The target is a DUF1768 domain-containing protein from Bacteroidota, and the sequence shown may be one domain of it.

Target sequence: MKYSNEWLLQHLASGRDFSYLFFWGHRPLASGKIGRSCLSQWFASGFTHAGIHYPTAEHWMMAGKARHFNDEEILAKVLQTNDPMQAKKLGRKVSNFSVESWREVMTDLVAEGSYHKFVQNPRLRDFLLATGEKVLVEASPYDQVWGIGMGAQDQRANHPEQWQGTNWLGWCLMEARDRIRQQR

Starting binder sequence: QRFPDRDLTDREAAELIERLFEQLELFDDPYGPDARAIRSEVERIAAGHPSAYQKALDLFYSSI

Predicted structure:
């Protein structure tokens, strides 16, 4: 993983300026245009990998979690629902769960899922590429693992040294953006 | 939008906060006034039940 909070802080300390794109929420725009909600793990964004269909990136992550812990029953249930909230709840029931073991693989897994999601959905891919060099930030007031633990309207969101979360979804999306960009 | 007036146990508070997180995901604009009302209710319950709040965060948002 190239990107992290540490990566960002080191570049800021060296005098580099960044633009930020804050996102939180998964509902599509009423206009039908693609907006920043497409960056959410819950955005309806079907893709296929190794012959298996995933309705959202959340399904990809929860299926990957079930596979990592060898829970075929939960895996089958995750792949049978279309609801990302149900997929998330199923992921909590994965047997023999170890947070240390999961943390070793979860960011690479989500970065890979993000690649497939955006490369297989051209309108979403175009949105992601159009973000240019912006730092992508999940401005969730609650999620301190995948987001920054504060909303976009919090003045501290513009000061990464004051973030209350690790923003791993943002970094995974930027990895996917780089990977897609390198394809041409 | 009134939640129970009685004192909540930590278990009841955690379950209620999880339902509020689920409701929050239903709004088109997570920063709009309806979503803000849900977030304010989470903060009110969390102030009385900080360990229940952390448990609900871990279960709903963190990958534990």
């Amino acid at each position: 993983m190239k990107y992290s909070n540490e990566w960002l802080l080191q570049h800021l300390a060296s005098g580099r300026d960044f633009s930020y794109l804050f996102f939180w929420g998964h509902r599509p725009l009423a206009s039908g245009k693609i907006g920043r909600s497409c960056l959410s793990q819950w955005f309806a964004s079907g893709f296929t990998h190794a012959g298996i269909h995933y309705p959202t990136a959340e399904h990809w992550m929860m299926a990957g979690k079930a596979r990592h812990f060898n829970d075929e029953e939960i895996l089958a249930k995750v792949l049978q629902t279309n609801d990302p909230m149900q997929a998330k709840k199923l992921g909590r029931k994965v047997s023999n769960f170890s947070v240390e073991s999961w943390r070793e693989v979860m960011t690479d897994l989500v970065a890979e899922g993000s690649y497939h999601k955006f490369v297989q959905n051209p309108r979403l891919r175009d949105f992601l590429l159009a973000t240019g060099e912006k730092v992508l930030v999940e401005a969730s007031p609650y999620d301190q693992v995948w987001g920054i633990g504060m909303g976009a309207q919090d003045q501290r969101a513009n000061h990464p040294e004051q973030w209350q979360g690790t923003n791993w979804l943002g970094w995974c999306l930027m990895e996917a953006r780089d990977r897609i960009r390198q394809q041409r | 939008q009134r939640f129970p007036d009685r004192d909540l146990t930590d278990r009841e508070a955690a379950e209620l906060i999880e339902r509020l997180f689920e409701q929050l995901e239903l709004f088109d604009d997570p920063y709009g006034p309806d979503a803000r009302a849900i977030r304010s209710e989470v903060e009110r319950i969390a102030a009385g039940h900080p360990s229940a709040y952390q448990k609900a965060l871990d279960l709903f948002y963190s990958s534990i």

Every structure and every change in binding described here is a computed prediction; none has been measured.

The first variant carries the swap Y53F in helix 3 of the binder, and it is predicted to bind more tightly than the starting sequence. Tyr53 lies against the target's Tyr142, and Phe53 keeps that contact. The swap removes only a hydroxyl group, for which the model shows no hydrogen bond, so a less polar ring may simply suit this aromatic contact better. Elsewhere, the binder's Ile64 gains a contact with the target's Trp146, while its Tyr31 loses Trp24 and a hydrogen bond to the backbone of Ala139. Y53F is carried forward into the parent sequence.

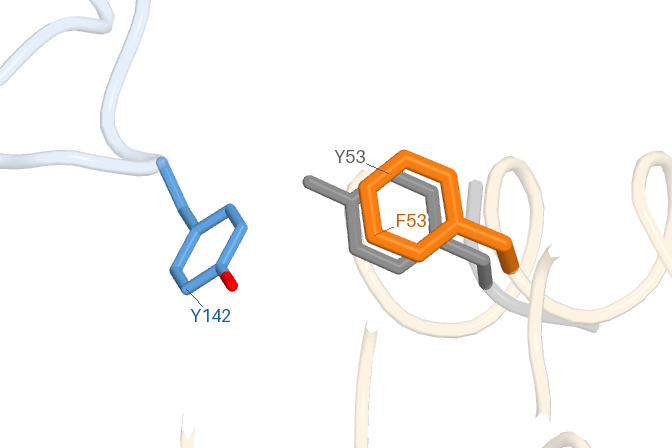
Close-up of Y53F beside the target's Tyr142, with the old side chain in gray, the new one in orange and the target in blue. These views use one predicted model apiece and draw its polar contacts as dashes; a bond that most other predictions lack is treated as absent in the text.

The next variant combines D28L and Y31L, both in the loop after helix 1, and is predicted to bind more weakly than the parent sequence. Asp28 sits against the target's Arg27; Leu28 touches Arg27 and His26 but brings no charge. Tyr31 rests on the target's Gly151 and Gln153, and Leu31 keeps only a faint contact with Gln153. The loss of an aromatic, polar side chain at position 31 may contribute, but the two swaps cannot be separated here. The parent sequence stays as it was.

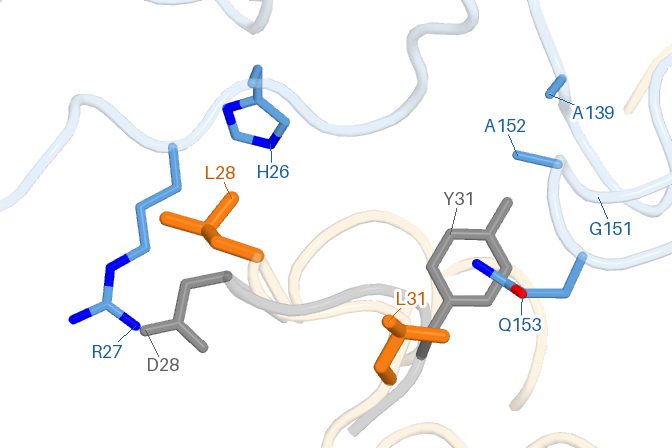
Close-up of Y31L and D28L, with the target's His26, Arg27, Ala139, Gly151, Ala152 and Gln153.

Two helix 3 swaps come together in the following variant, F53Y and Y61F, and it is predicted to bind more weakly than the parent sequence. F53Y restores the original tyrosine. In the parent sequence, Phe53 lies against the target's Tyr142, and Tyr61 covers Tyr142 and Asp143. The variant's own placement is too uncertain to say what replaces these contacts. Undoing Y53F would be expected to cost something by itself, so whether Y61F adds to the loss remains open. Neither swap is kept.

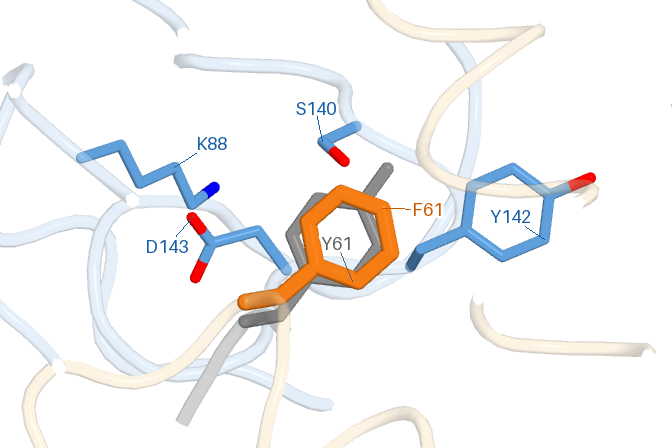
Close-up of Y61F, with the target's Lys88, Ser140, Tyr142 and Asp143.

With D28I as its only swap, the next variant is predicted to bind more weakly than the parent sequence. Asp28 and Ile28 both lie against the target's Arg27, so the contact survives in outline. What disappears is a negative charge beside a positive one, a likely reason for the loss. The binder's Tyr31 regains Trp24 and the backbone of Ala139, and its Leu59 reaches Arg92, but Ile64 gives up Trp146. Asp28 stays in the parent sequence.

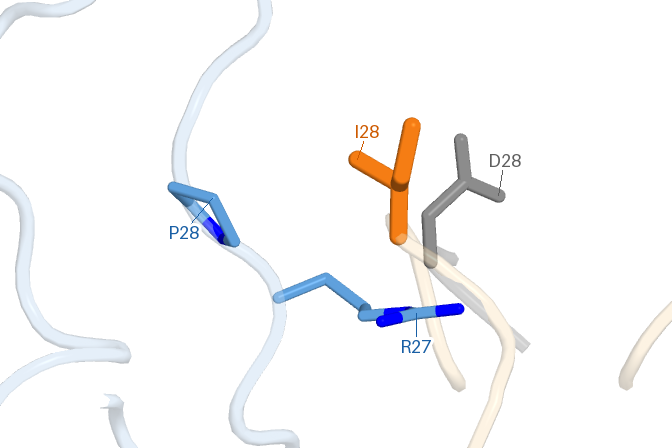
Close-up of D28I, with the target's Arg27 and Pro28.

F60I, near the end of helix 3, gives a variant predicted to bind more weakly than the parent sequence. Phe60 rests on the target's Met85 and Lys88, and its backbone also hydrogen-bonds to Lys88. Ile60 keeps the backbone bond but loses both side-chain contacts, probably because it is smaller and lacks the flat ring. The binder's Glu18 also loses its salt bridge with Arg92, although Leu59 gains a contact with that same arginine. Phe60 is retained.

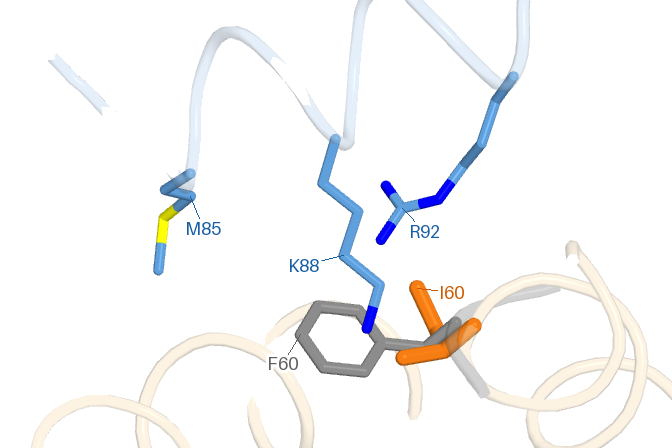
Close-up of F60I, with the target's Met85, Lys88 and Arg92.

The variant with V42W in helix 2 and I64Y at the C-terminal end is predicted to bind much more weakly than the parent sequence. Val42 touches the target's Tyr142. Ile64 sits among Trp102, Met106, Val145 and Trp146, with a hydrogen bond from its backbone to Lys65. No reliable placement emerges for the new side chains. Both are far bulkier than those they replace, so crowding is a possible cause, but nothing shows which swap does the damage. The parent sequence is unchanged.

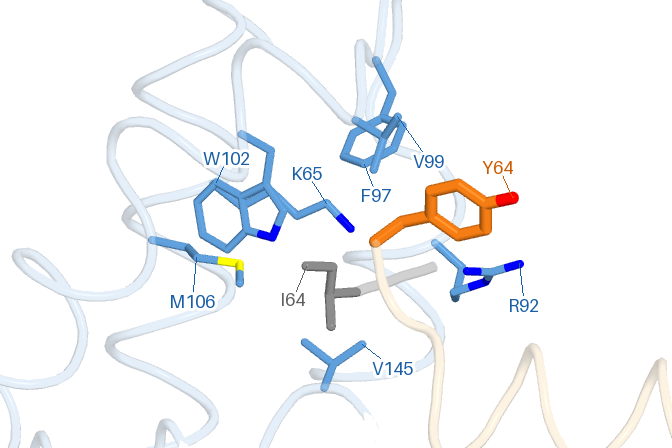
Close-up of I64Y, with the target's Lys65, Arg92, Phe97, Val99, Trp102, Met106 and Val145.

The same two positions change again in a variant carrying V42I and I64R, which is predicted to bind much more tightly than the parent sequence. Ile42 keeps the contact with the target's Tyr142. Arg64 gives up the nonpolar surroundings of Ile64 and instead forms salt bridges with the target's Glu58 and Asp143, lies against Met61 and Lys88, and hydrogen-bonds through its backbone to Trp102. The binder's Ser63 also gains Phe97. The new charge pairing is a plausible source of the gain, though V42I may share in it. Both swaps are carried forward.

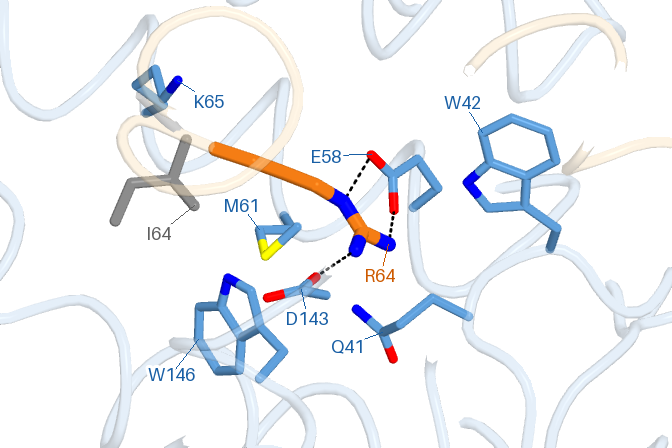
Close-up of I64R, with the target's Gln41, Trp42, Glu58, Met61, Lys65, Asp143 and Trp146.

I42K and L59I make up the next variant, predicted to bind much more weakly than the parent sequence. Ile42 lies against the target's Tyr142, whereas Leu59 makes only slight contact with Lys88 and Arg92. The variant has no dependable placement, so its new contacts cannot be read. A charged lysine in place of a nonpolar side chain at position 42 is the more obvious suspect, but the pair was not tested apart. The parent sequence keeps Ile42 and Leu59.

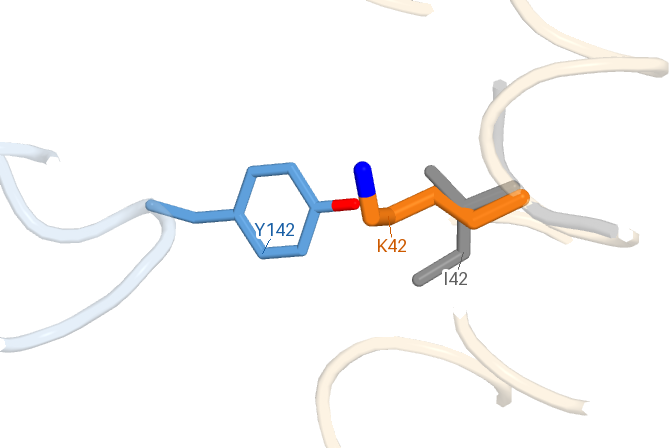
Close-up of I42K, laid onto the earlier design's pose, with the target's Tyr142.

In helix 1, E22W and E25K together give a variant predicted to bind much more weakly than the parent sequence. Glu22 forms a salt bridge with the target's Lys89 and touches Met85; Trp22 covers Met85, Lys88 and Lys89 but cannot pair charges. Lys25 still meets Trp42, yet the hydrogen bond from the backbone at position 25 to His26 is gone. The binder's Tyr31 also loses several hydrogen bonds to the target's backbone. Removing two negative charges near the target's lysines probably hurts, though the shares are unknown. Both glutamates remain.

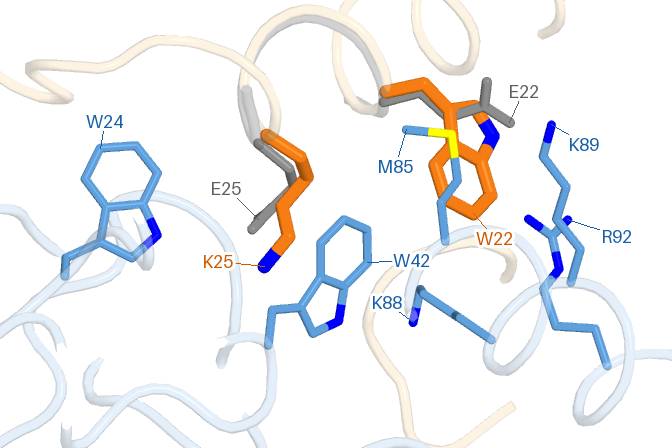
Close-up of E22W and E25K, with the target's Trp24, Trp42, Met85, Lys88, Lys89 and Arg92.

The variant pairing D29L in the loop with F60W in helix 3 is predicted to bind much more weakly than the parent sequence. At position 29 either residue only grazes the target's Trp24. Trp60 keeps the backbone bond to Lys88 and touches both Lys88 and Met85, so the direct contacts do not explain so large a loss. Other changes are less favorable: the binder's Pro30 leaves Pro141, Tyr31 leaves Gly151, and Arg64 comes close to Lys88, which carries the same charge. Neither swap is kept.

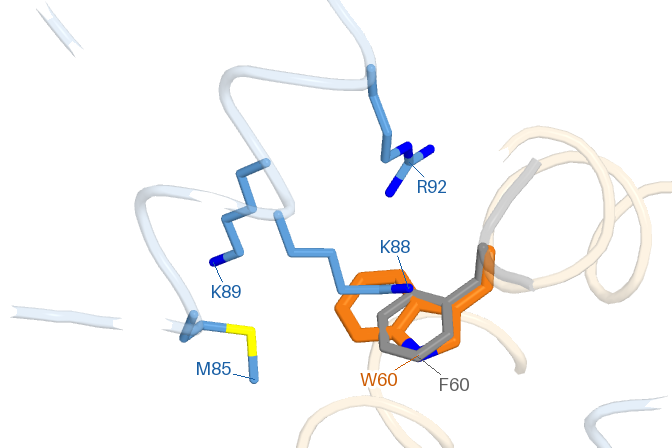
Close-up of F60W, with the target's Met85, Lys88, Lys89 and Arg92.

R39I in helix 2 and S63N near the end of helix 3 form a variant predicted to bind more tightly than the parent sequence. Arg39 lies against the target's Tyr142; Ile39 does too, and adds Pro141. Asn63 keeps what Ser63 has, a backbone hydrogen bond to Lys65 and a contact with Phe97. A nonpolar residue may suit the surface of Tyr142 and Pro141 better than a charged one, but the effect of S63N is not isolated. Both swaps enter the parent sequence.

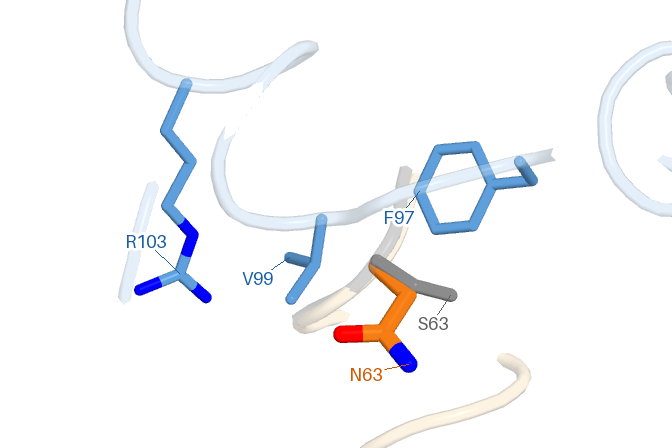
Close-up of S63N, with the target's Phe97, Val99 and Arg103.

Y31K and F53W together produce a variant predicted to bind much more weakly than the parent sequence. The side chain of Tyr31 hydrogen-bonds to the target's backbone at Gly151, Gln153 and Asp154; Lys31 loses all three bonds and touches only Gln153. Trp53 still lies against Tyr142, as Phe53 does, but the binder's Ile39 and Pro30 both lose Pro141, and Glu43 loses its hydrogen bond to Tyr142. The wider tryptophan may disturb its neighbors, though Y31K could be equally to blame. The parent sequence stands.

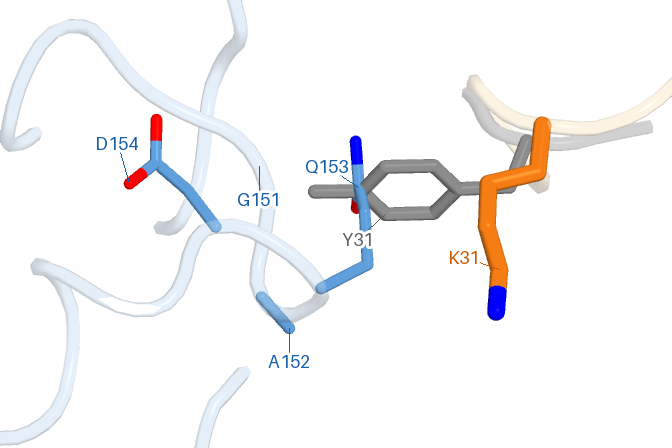
Close-up of Y31K, with the target's Gly151, Ala152, Gln153 and Asp154.

With F27A and Y31D, both in the loop after helix 1, the next variant is predicted to bind about as tightly as the parent sequence. Phe27 has only marginal contacts, and Ala27 keeps a trace of one, with the target's Arg27. Asp31 loses the backbone hydrogen bonds of Tyr31 and merely brushes Gln153. That loss may be offset by a new salt bridge between the binder's Asp28 and the target's Arg27, and by Leu26 reaching Met85. Losing the contacts of Tyr31 is therefore not always costly in the predictions. The swaps are not adopted.

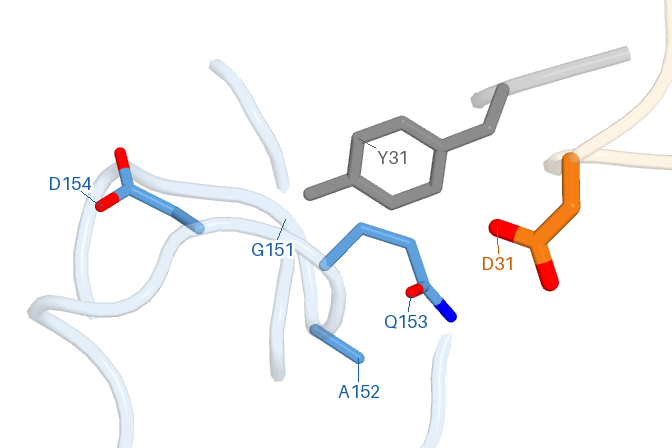
Close-up of Y31D, with the target's Gly151, Ala152, Gln153 and Asp154.

L59M, a single swap in helix 3, leaves a variant predicted to bind as tightly as the parent sequence, to within a negligible margin. Leu59 and Met59 both rest against the target's Arg92. They are similar in size and both nonpolar, which fits the lack of change. The binder's Ile39 loses Pro141 and its Glu43 loses the hydrogen bond to Tyr142, apparently without consequence. Leu59 is kept.

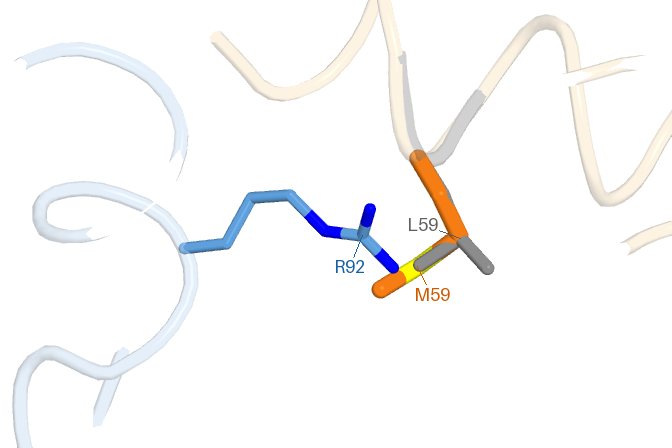
Close-up of L59M, with the target's Arg92.

The variant with P4I near the N-terminus and S62G in helix 3 shows essentially no predicted change in binding from the parent sequence. Neither Pro4 nor Ile4 has a lasting contact with the target. At position 62 the interaction is a hydrogen bond from the binder's backbone to Arg103, and Gly62 preserves it. Since the side chain of Ser62 has no recorded role, its removal would be expected to matter little. The parent sequence is left alone.

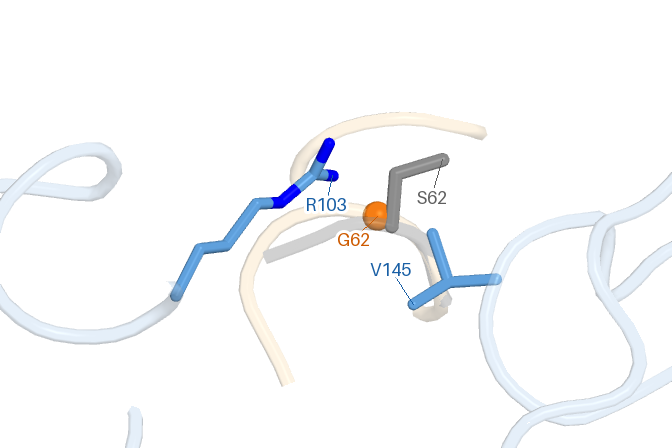
Close-up of S62G, with the target's Arg103 and Val145.

Y61H, alone in helix 3, yields a variant predicted to bind much more weakly than the parent sequence. Tyr61 lies over the target's Tyr142 and Asp143. His61 gains hydrogen bonds, to the backbone of Tyr142 and Gln144 and from its own backbone to Arg103, but loses that coverage. The binder's Glu22 trades Lys89 for Arg92, and Glu25 leaves Trp42 for Lys88, close to the like-charged Asp143. The smaller, more polar ring probably replaces Tyr61 poorly, even with more hydrogen bonds. Tyr61 stays.

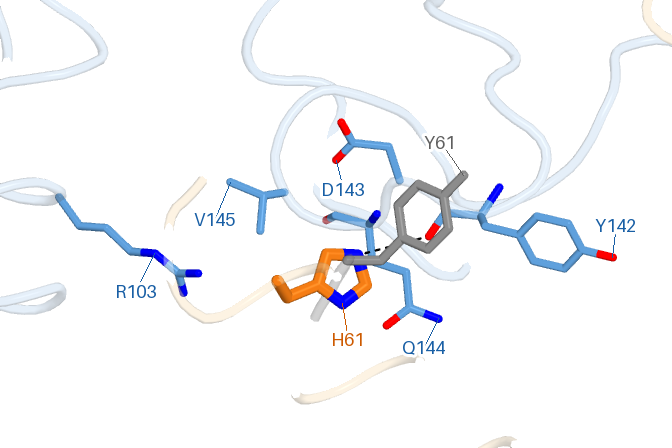
Close-up of Y61H, the old binder laid onto the new pose, with the target's Arg103, Tyr142, Asp143, Gln144 and Val145.

F21L in helix 1 and D28F in the loop make a variant predicted to bind much more weakly than the parent sequence. Leu21 still meets the target's Tyr142, but without an aromatic ring. Phe28 rests on Arg27, where Asp28 makes only light contact with Trp24, Gly25 and Arg27. Nearby, the backbone bond from the binder's Leu26 to Arg27 disappears, as do contacts of Pro30 and Tyr31. Losing a negative charge near Arg27 may again be unfavorable, but F21L could matter as much. Neither swap is accepted.

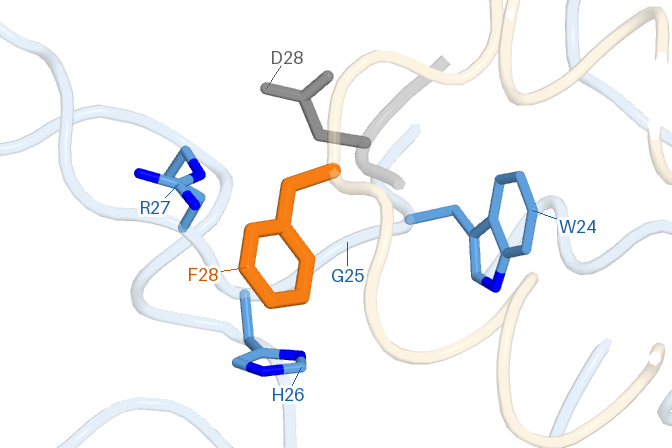
Close-up of D28F, with the target's Trp24, Gly25, His26 and Arg27.

The best design of the series is therefore the parent sequence as it stood after R39I and S63N. It differs from the start by Y53F, V42I, I64R, R39I and S63N, and is predicted to bind much more tightly than the starting sequence.

Final binder sequence: QRFPDRDLTDREAAELIERLFEQLELFDDPYGPDARAIISEIERIAAGHPSAFQKALDLFYSNR

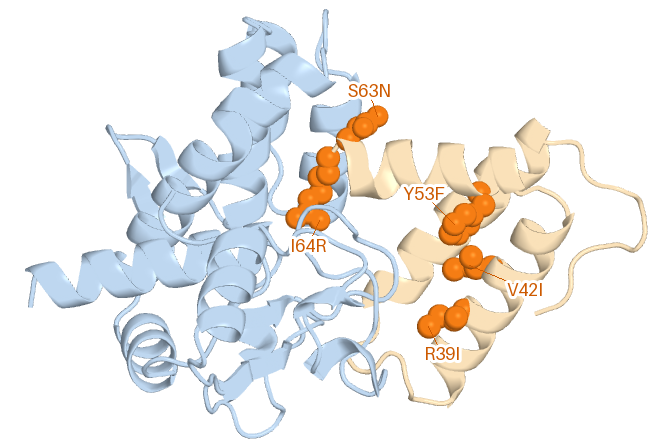
The whole final complex, with the target in pale blue, the binder in pale orange and the side chains that differ from the start as orange spheres.

The predictions favor a binder that surrounds the target's Tyr142 with nonpolar and aromatic side chains. Positions 21, 39, 42, 53, 57 and 61 do this in the final design. Phenylalanine is preferred to tyrosine at 53, and tyrosine to histidine at 61; both comparisons rest on single swaps. Isoleucine at 39 and 42 appears in improved variants, but always with a partner swap. Phenylalanine at 60 is favored over isoleucine, and the tryptophan variant also fares badly, though not in isolation.

Around this center, charge should be matched. Glu18 and Glu22 face the target's Arg92 and Lys89, and Arg64 sits between Glu58 and Asp143. Asp28 is best left acidic near Arg27: isoleucine alone weakens predicted binding, and the leucine and phenylalanine variants agree, each with a second change. The predictions give reason to avoid replacing Glu22 and Glu25 together, or placing bulky aromatics at 42 and 64 together.

Some positions are more forgiving. Position 59 accepts leucine or methionine, and changes at 4 and 62 together cost nothing noticeable. Tyr31 is harder to judge: its leucine and lysine variants are weaker, yet aspartate alongside F27A is neutral, so its hydrogen bonds look useful rather than essential.